User: How does a nanobody grip a site where greasy side chains lie among charged ones and exposed backbone, so that burying one kind means satisfying the others? The target is a bacterial SelB C-terminal domain-containing protein.

Target: FKKGIDFEKLQEKNNNQMYEFLKKQGIKPEAPYNLYDFLELDRKSGDNILKKLTQKGLVVRLSHNLFIEKQALEKLMQECLNLLKNQSLDVQSMKEYFNLSRKYAIAYLEYLDKFPQVSKEAEKRFLTSI

Starting nanobody: QVQLQESGGGLVQAGGSLRLSCAASEHISSIDAVGWFRQAPGKEREFVAAIIRDFGFTYYADSVKGRFTISRDNAKRTQYLQMSSLKPEDTAVYYCAAIVNVLGRRNPNKAGYWGQGTQVTVSS

This is the structural model for those sequences.
Amino acid sequence: FKKGIDFEKLQEKNNNQMYEFLKKQGIKPEAPYNLYDFLELDRKSGDNILKKLTQKGLVVRLSHNLFIEKQALEKLMQECLNLLKNQSLDVQSMKEYFNLSRKYAIAYLEYLDKFPQVSKEAEKRFLTSI
Amino acid sequence: QVQLQESGGGLVQAGGSLRLSCAASEHISSIDAVGWFRQAPGKEREFVAAIIRDFGFTYYADSVKGRFTISRDNAKRTQYLQMSSLKPEDTAVYYCAAIVNVLGRRNPNKAGYWGQGTQVTVSS
């Protein structure tokens, strides 16, 4: 780390590096363990950075090990709502439309369930008026 | 028990503006989203707008996009629907809603509170 006393600037650099890495990954963010390993951060430092990014509203935690950049999530949710205008969504269709593994597909469908205009029936999601 | 109360409805000429308010009677710690629905006579209730608690994501029905804006004031426990460029087809009873997560973390059952509705009438 740098000579001196400016731990705040070092932390801002580390925060920015993690944020930019998550932003680049879009809707397929690496799990925290892999992020820290790639960025050469120890676990405690990495955990603190993710916590701060989440508190600032730059990153959304979807599950214990799934953190996504805010704008990527917003864009994906809009695309899902658009798809729902003409079809249902389930794990298989999420995987196929967005080239996702099952873990991502499940997490995004569960987030979609927060929307007032989204209904769930037998693991499928529909656009409805509640 | 939480109660939602709409206000701000009324009669307005086409092209005009109204601001609807929806106040909660007490704090709701488990809100996932707040939103507005409307129902015109003889029609099904339809989605208008929503704001997701996480980071203030907003979503609009195509028929109101660009004309309506949803917002939230957490300090006042109030959400707002600013309606501009109103059209006669916007005439309806407007209902506010709060969607909560009441059962768990992974597959929450959706549950909601609804207001009693406020009439909006747009004359041509």

Advisor: It needs both a close fit and partners for the polar groups it covers. Initially, CDR2 lies against the target's helices, while framework and CDR residues surround target Pro116. Numbering runs sequentially along each chain, not by an antibody scheme. All structures here are computed, and each effect comes from comparing predicted interfaces, not from measurement.

User: Binder Ile52 touches target Phe115, binder Phe55 meets target Gly57, Val59, Val60 and Lys70, and binder Arg106 has no steady partner. Is I52L+F55Y+R106Y something I'd regret ordering?

Advisor: Probably; predicted binding gets worse. The mutant has no reliable pose, so contacts cannot show which substitution is responsible. The starting design remains the parent sequence.

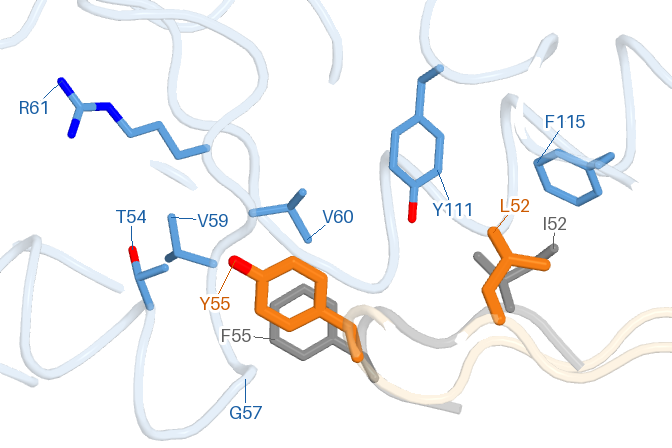
F55Y and I52L, with old side chains gray, new ones orange and target residues, including Val60, Tyr111 and Phe115, blue. The close-ups each come from a single predicted structure, whose polar contacts are dashed; some don't hold up in repeat predictions, and the text doesn't count them.

User: Binder Ala50 and Ile99 both touch target Pro116, and binder Asp54 rests on target Tyr111. State whether A50W+D54L+I99W is favourable or unfavourable.

Advisor: Unfavourable in the prediction, with no dependable placement on the target. Two tryptophans may crowd the space around that proline, though the aspartate's loss could also matter.

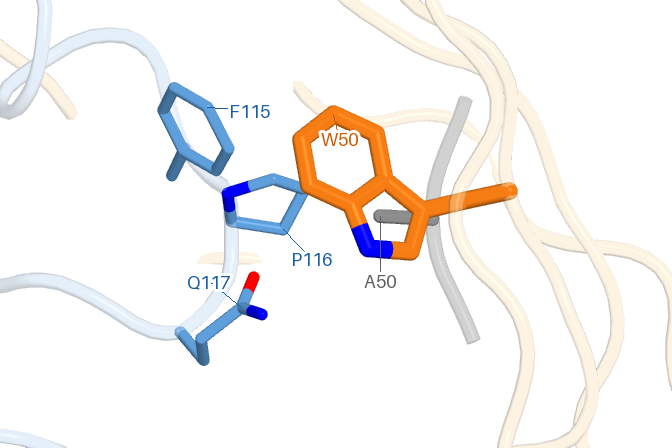
A50W beside target Phe115, Pro116 and Gln117.

User: In CDR3, Ile99 touches target Pro116, while the binder's Val102 and Asn107 lack steady contacts. What is your verdict on I99V+V102S+N107R: a help, a hindrance or neither?

Advisor: A large predicted help, and this becomes the parent sequence. Binder Val99 fits against target Lys114 and Pro116, while Ser102 remains unengaged. Binder Arg107 hydrogen-bonds to the target backbone at Asp113, Phe115 and Val118. Arginine's reach and multiple donors suit a cluster of carbonyls, which may explain the gain, but no substitution is isolated here.

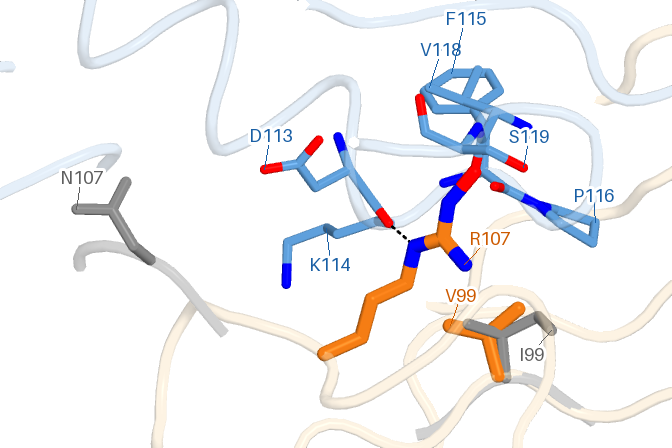
N107R and I99V near target Asp113, Pro116 and Val118, with the old binder laid onto the new pose.

User: Binder Val99 now sits against target Lys114 and Pro116. Would V99L bind any differently from the parent sequence?

Advisor: Yes, it is predicted to bind far more weakly, and no convincing pose emerges. Leucine branches farther from the backbone than valine or isoleucine, both of which dock, so this spot probably prefers a compact, beta-branched shape.

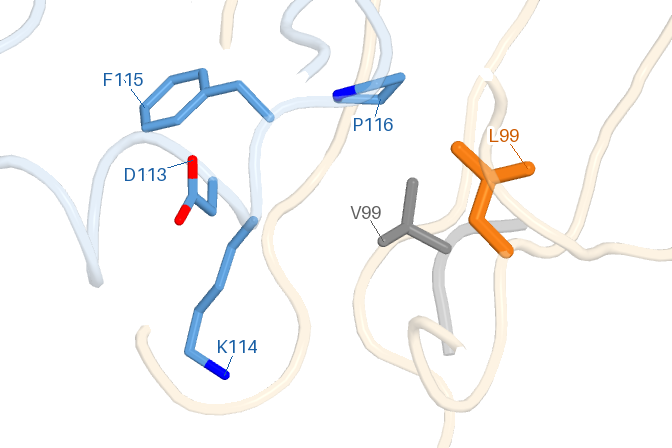
V99L beside target Asp113, Lys114, Phe115 and Pro116.

User: Binder Ile52 contacts target Phe115, and binder Lys110 now rests on target Ile130. Would I regret ordering I52W+K110R?

Advisor: Probably; modelled binding is far worse, with no settled pose. Tryptophan may be too bulky there, but its effect cannot be separated from the arginine's.

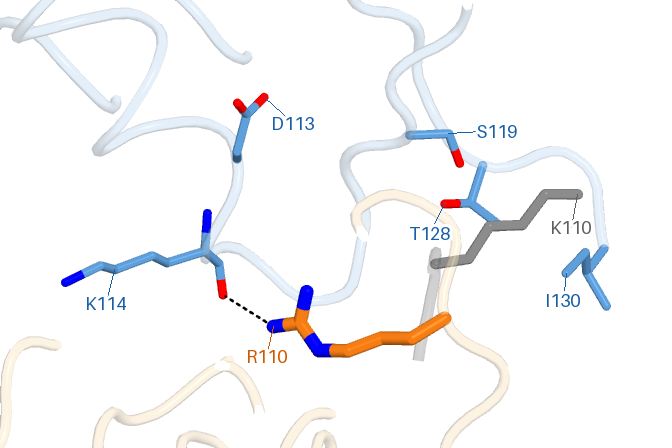
K110R with target Asp113, Ser119, Thr128 and Ile130.

User: Binder Asp32 forms a salt bridge with target Lys114, and binder Phe55 touches target Gly57, Val60 and Lys70. Binder Tyr59 hydrogen-bonds to the target's Glu74 backbone and lies against its Met77, Gln78, Leu81 and Phe115. Is D32Q+F55Y+Y59L favourable or unfavourable?

Advisor: Strongly unfavourable, as computed. The pose is too uncertain to read, though losing both a charge pair and a well-embedded ring is a plausible cause.

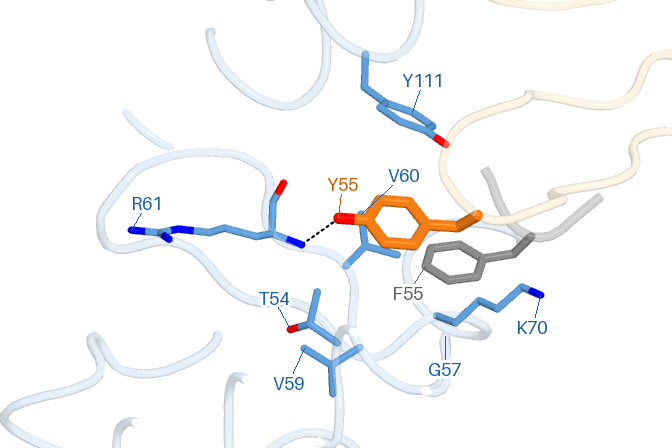
F55Y near target Gly57, Val60, Lys70 and Tyr111.

User: In CDR1, Ser30 has no stable contact and Val34 only grazes target Pro116. Is S30N+V34M a help, a hindrance or neither?

Advisor: Neither, really; predicted binding is about the same, and the parent sequence stays. Binder Asn30 is still unengaged and Met34 still marginal, so both seem peripheral. Binder Arg107 loses its contacts with target Asp113 at no evident cost.

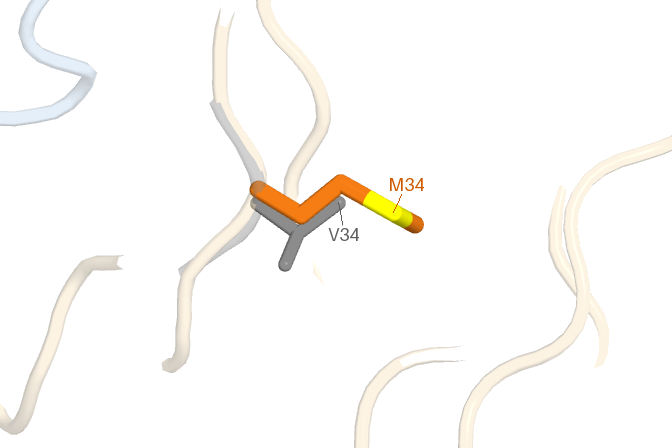
V34M, with no target residue close enough to be drawn.

User: Binder Lys110, in CDR3, leans on target Ile130. Would K110G change how the nanobody binds?

Advisor: Yes, it is expected to bind more strongly, and K110G is carried forward. The glycine's backbone hydrogen-bonds to target Ser119. Binder Ser102 and Leu103 now reach target Asp113 and Glu110, respectively, and binder Arg107 trades packing against target Asp113 for a backbone-to-backbone bond with target Lys120. Removing the long side chain probably lets the loop settle closer.

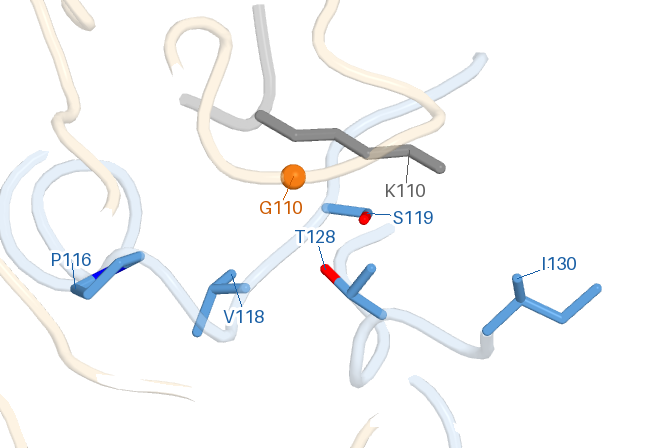
K110G among target Pro116, Val118, Ser119 and Ile130.

User: Binder Asp54, in CDR2, currently forms a salt bridge with target Lys114. Is D54E an order I'd regret?

Advisor: Probably; computed binding gets worse. The glutamate only brushes that lysine, and the bridge from binder Asp62 to target Lys85 also disappears. The charge is unchanged, so the extra methylene likely misplaces the carboxylate.

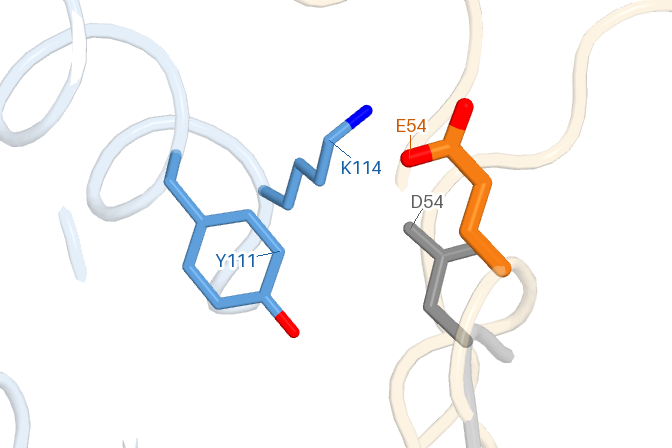
D54E beside target Tyr111 and Lys114.

User: Binder Ile52 is tucked against target Lys114 and Phe115. State whether I52F is favourable or unfavourable.

Advisor: Unfavourable, by a large predicted margin. The ring keeps both contacts and adds target Tyr111, but binder Phe57 slips from target Glu74 toward Val60, and binder Tyr59 loses target Gln78 and Leu81. The added bulk seems to lever its neighbours off the helix.

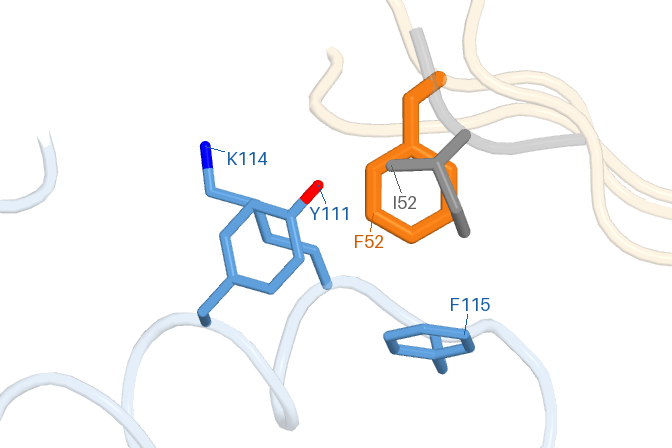
I52F with target Tyr111, Lys114 and Phe115.

User: Binder Arg107 bonds to the target backbone at Asp113, Val118 and Lys120, and binder Gly110 bonds to target Ser119. Could you give me your verdict on R107S+G110K?

Advisor: A hindrance, the prediction says. The serine scarcely reaches target Lys120, while the lysine takes over the target backbone at Asp113, Phe115 and Val118, as in the starting design. Binder Asp54 and Ser102 also lose contacts. Either cation can apparently serve this carbonyl cluster, but supplying it from position 107 may work better because position 110 can then be glycine.

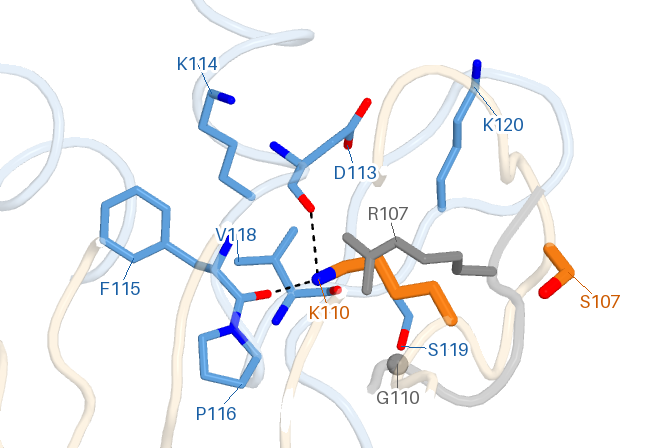
G110K and R107S near target Asp113, Val118 and Lys120, with the old binder laid onto the new pose.

User: Binder Phe55 touches target Gly57 and Val60. Binder Ala111 sits against target Pro116 and shares a backbone hydrogen bond with it. Would F55T+A111P bind any differently?

Advisor: Yes, far more strongly in the prediction, making this the parent sequence. Binder Thr55 keeps target Val60, hydrogen-bonds to target Tyr111 and bonds through its backbone to target Lys70. Binder Pro111 gives up the hydrogen bond but stays against target Pro116, and framework Glu44 gains a bond to target Ser129. A small hydroxyl-bearing residue may seat CDR2 better, and proline may stiffen CDR3, but their shares are unknown.

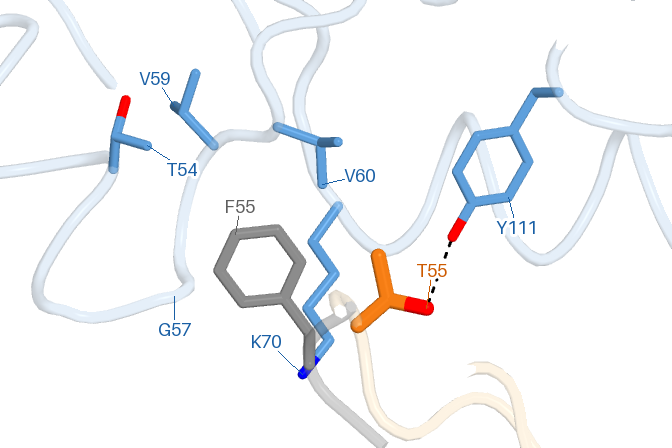
F55T with target Val60, Lys70 and Tyr111.

User: Binder Phe57 nestles among target Lys70, Leu73, Glu74 and Tyr111, and binder Ser102 touches target Asp113. Would I regret ordering F57Y+S102T?

Advisor: Probably; binding is predicted to weaken. Binder Thr102 keeps the same partner. Binder Tyr57 bonds to the backbone of target Gly57 but leaves target Tyr111, as does binder Asp54. Satisfying the new hydroxyl may pull CDR2 out of place, although the threonine could contribute.

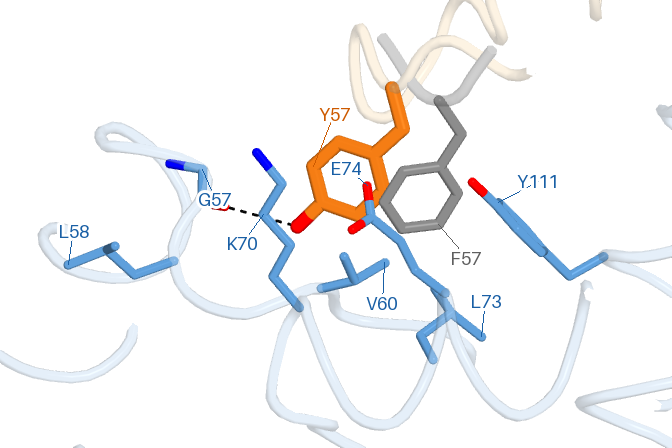
F57Y among target Gly57, Lys70, Leu73, Glu74 and Tyr111.

User: Binder Asp32 lies against target Lys114 in a salt bridge. Is D32E favourable or unfavourable?

Advisor: Neither; it looks neutral in the prediction, so the parent sequence keeps aspartate. Glutamate preserves the packing and the bridge, and binder Arg106 picks up a contact with target Glu121. Side-chain length seems to matter less here than at binder position 54.

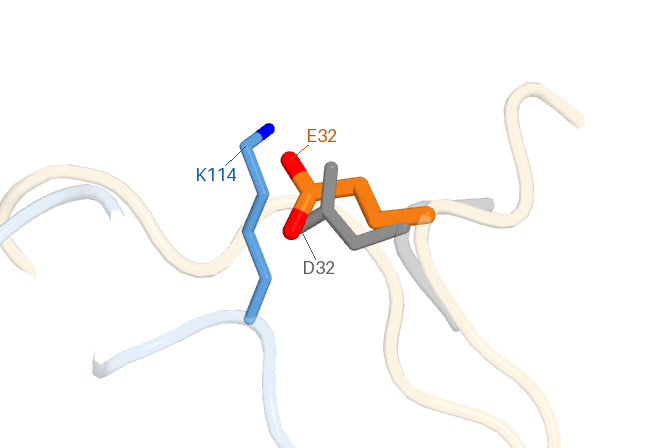
D32E beside target Lys114.

User: Binder Asp54 hydrogen-bonds to target Tyr111, which binder Phe57 also touches. Binder Phe57 and Tyr59 line the target helix from Lys70 to Leu81, with Tyr59 bonding to its Glu74 backbone. Is D54F+F57W+Y59F a help, a hindrance or neither?

Advisor: A large hindrance to modelled binding. Binder Phe54 finds no steady partner, binder Trp57 loses target Tyr111, and binder Phe59 loses both the hydrogen bond and target Met77. Binder Thr55 also drops its bond to target Lys70. Exchanging polar anchors for greasy bulk probably unseats CDR2, though no single substitution can be blamed.

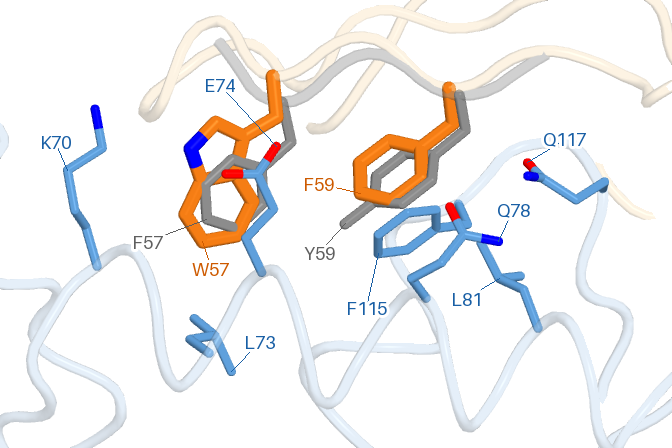
Y59F and F57W with target Lys70, Glu74, Gln78, Leu81 and Phe115.

User: Which design comes out best overall?

Advisor: The one carrying F55T+I99V+V102S+N107R+K110G+A111P. It has a confidently modelled interface and is predicted to bind far better than the start.

Its sequence: QVQLQESGGGLVQAGGSLRLSCAASEHISSIDAVGWFRQAPGKEREFVAAIIRDTGFTYYADSVKGRFTISRDNAKRTQYLQMSSLKPEDTAVYYCAAVVNSLGRRRPNGPGYWGQGTQVTVSS

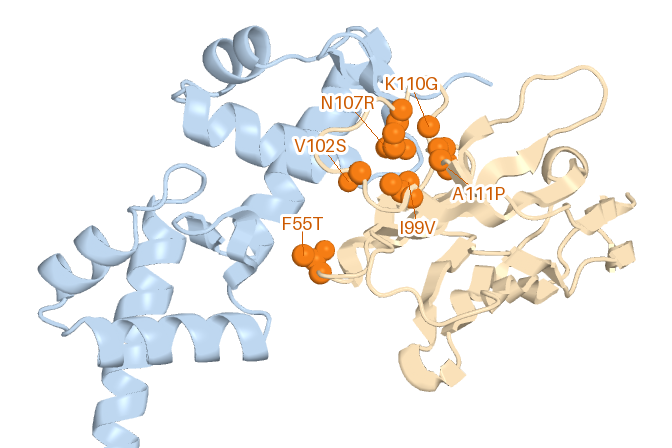
The final complex, with the target pale blue, the binder pale orange and side chains that differ from the start as orange spheres.

User: What does this target want from a binder?

Advisor: The predictions favour compact residues around target Pro116: binder Ala33, Ala50, Val99 and Pro111, backed by framework Phe37. They also favour a cationic donor for the target backbone at Asp113, Phe115 and Val118, best supplied here by binder Arg107 with glycine at 110.

Along the helices, they favour binder Ile52 for modest hydrophobic bulk, Phe57 and Tyr59 for aromatic packing, and short, polar Asp54 and Thr55 for bonding to target Tyr111. Either acid at binder position 32 pairs with target Lys114.

On the binder, they argue most directly against leucine at 99, phenylalanine at 52 and glutamate at 54. Larger rings at 50, 55, 57 and 99, and replacements for Tyr59, also look risky, though that evidence comes only from combined substitutions.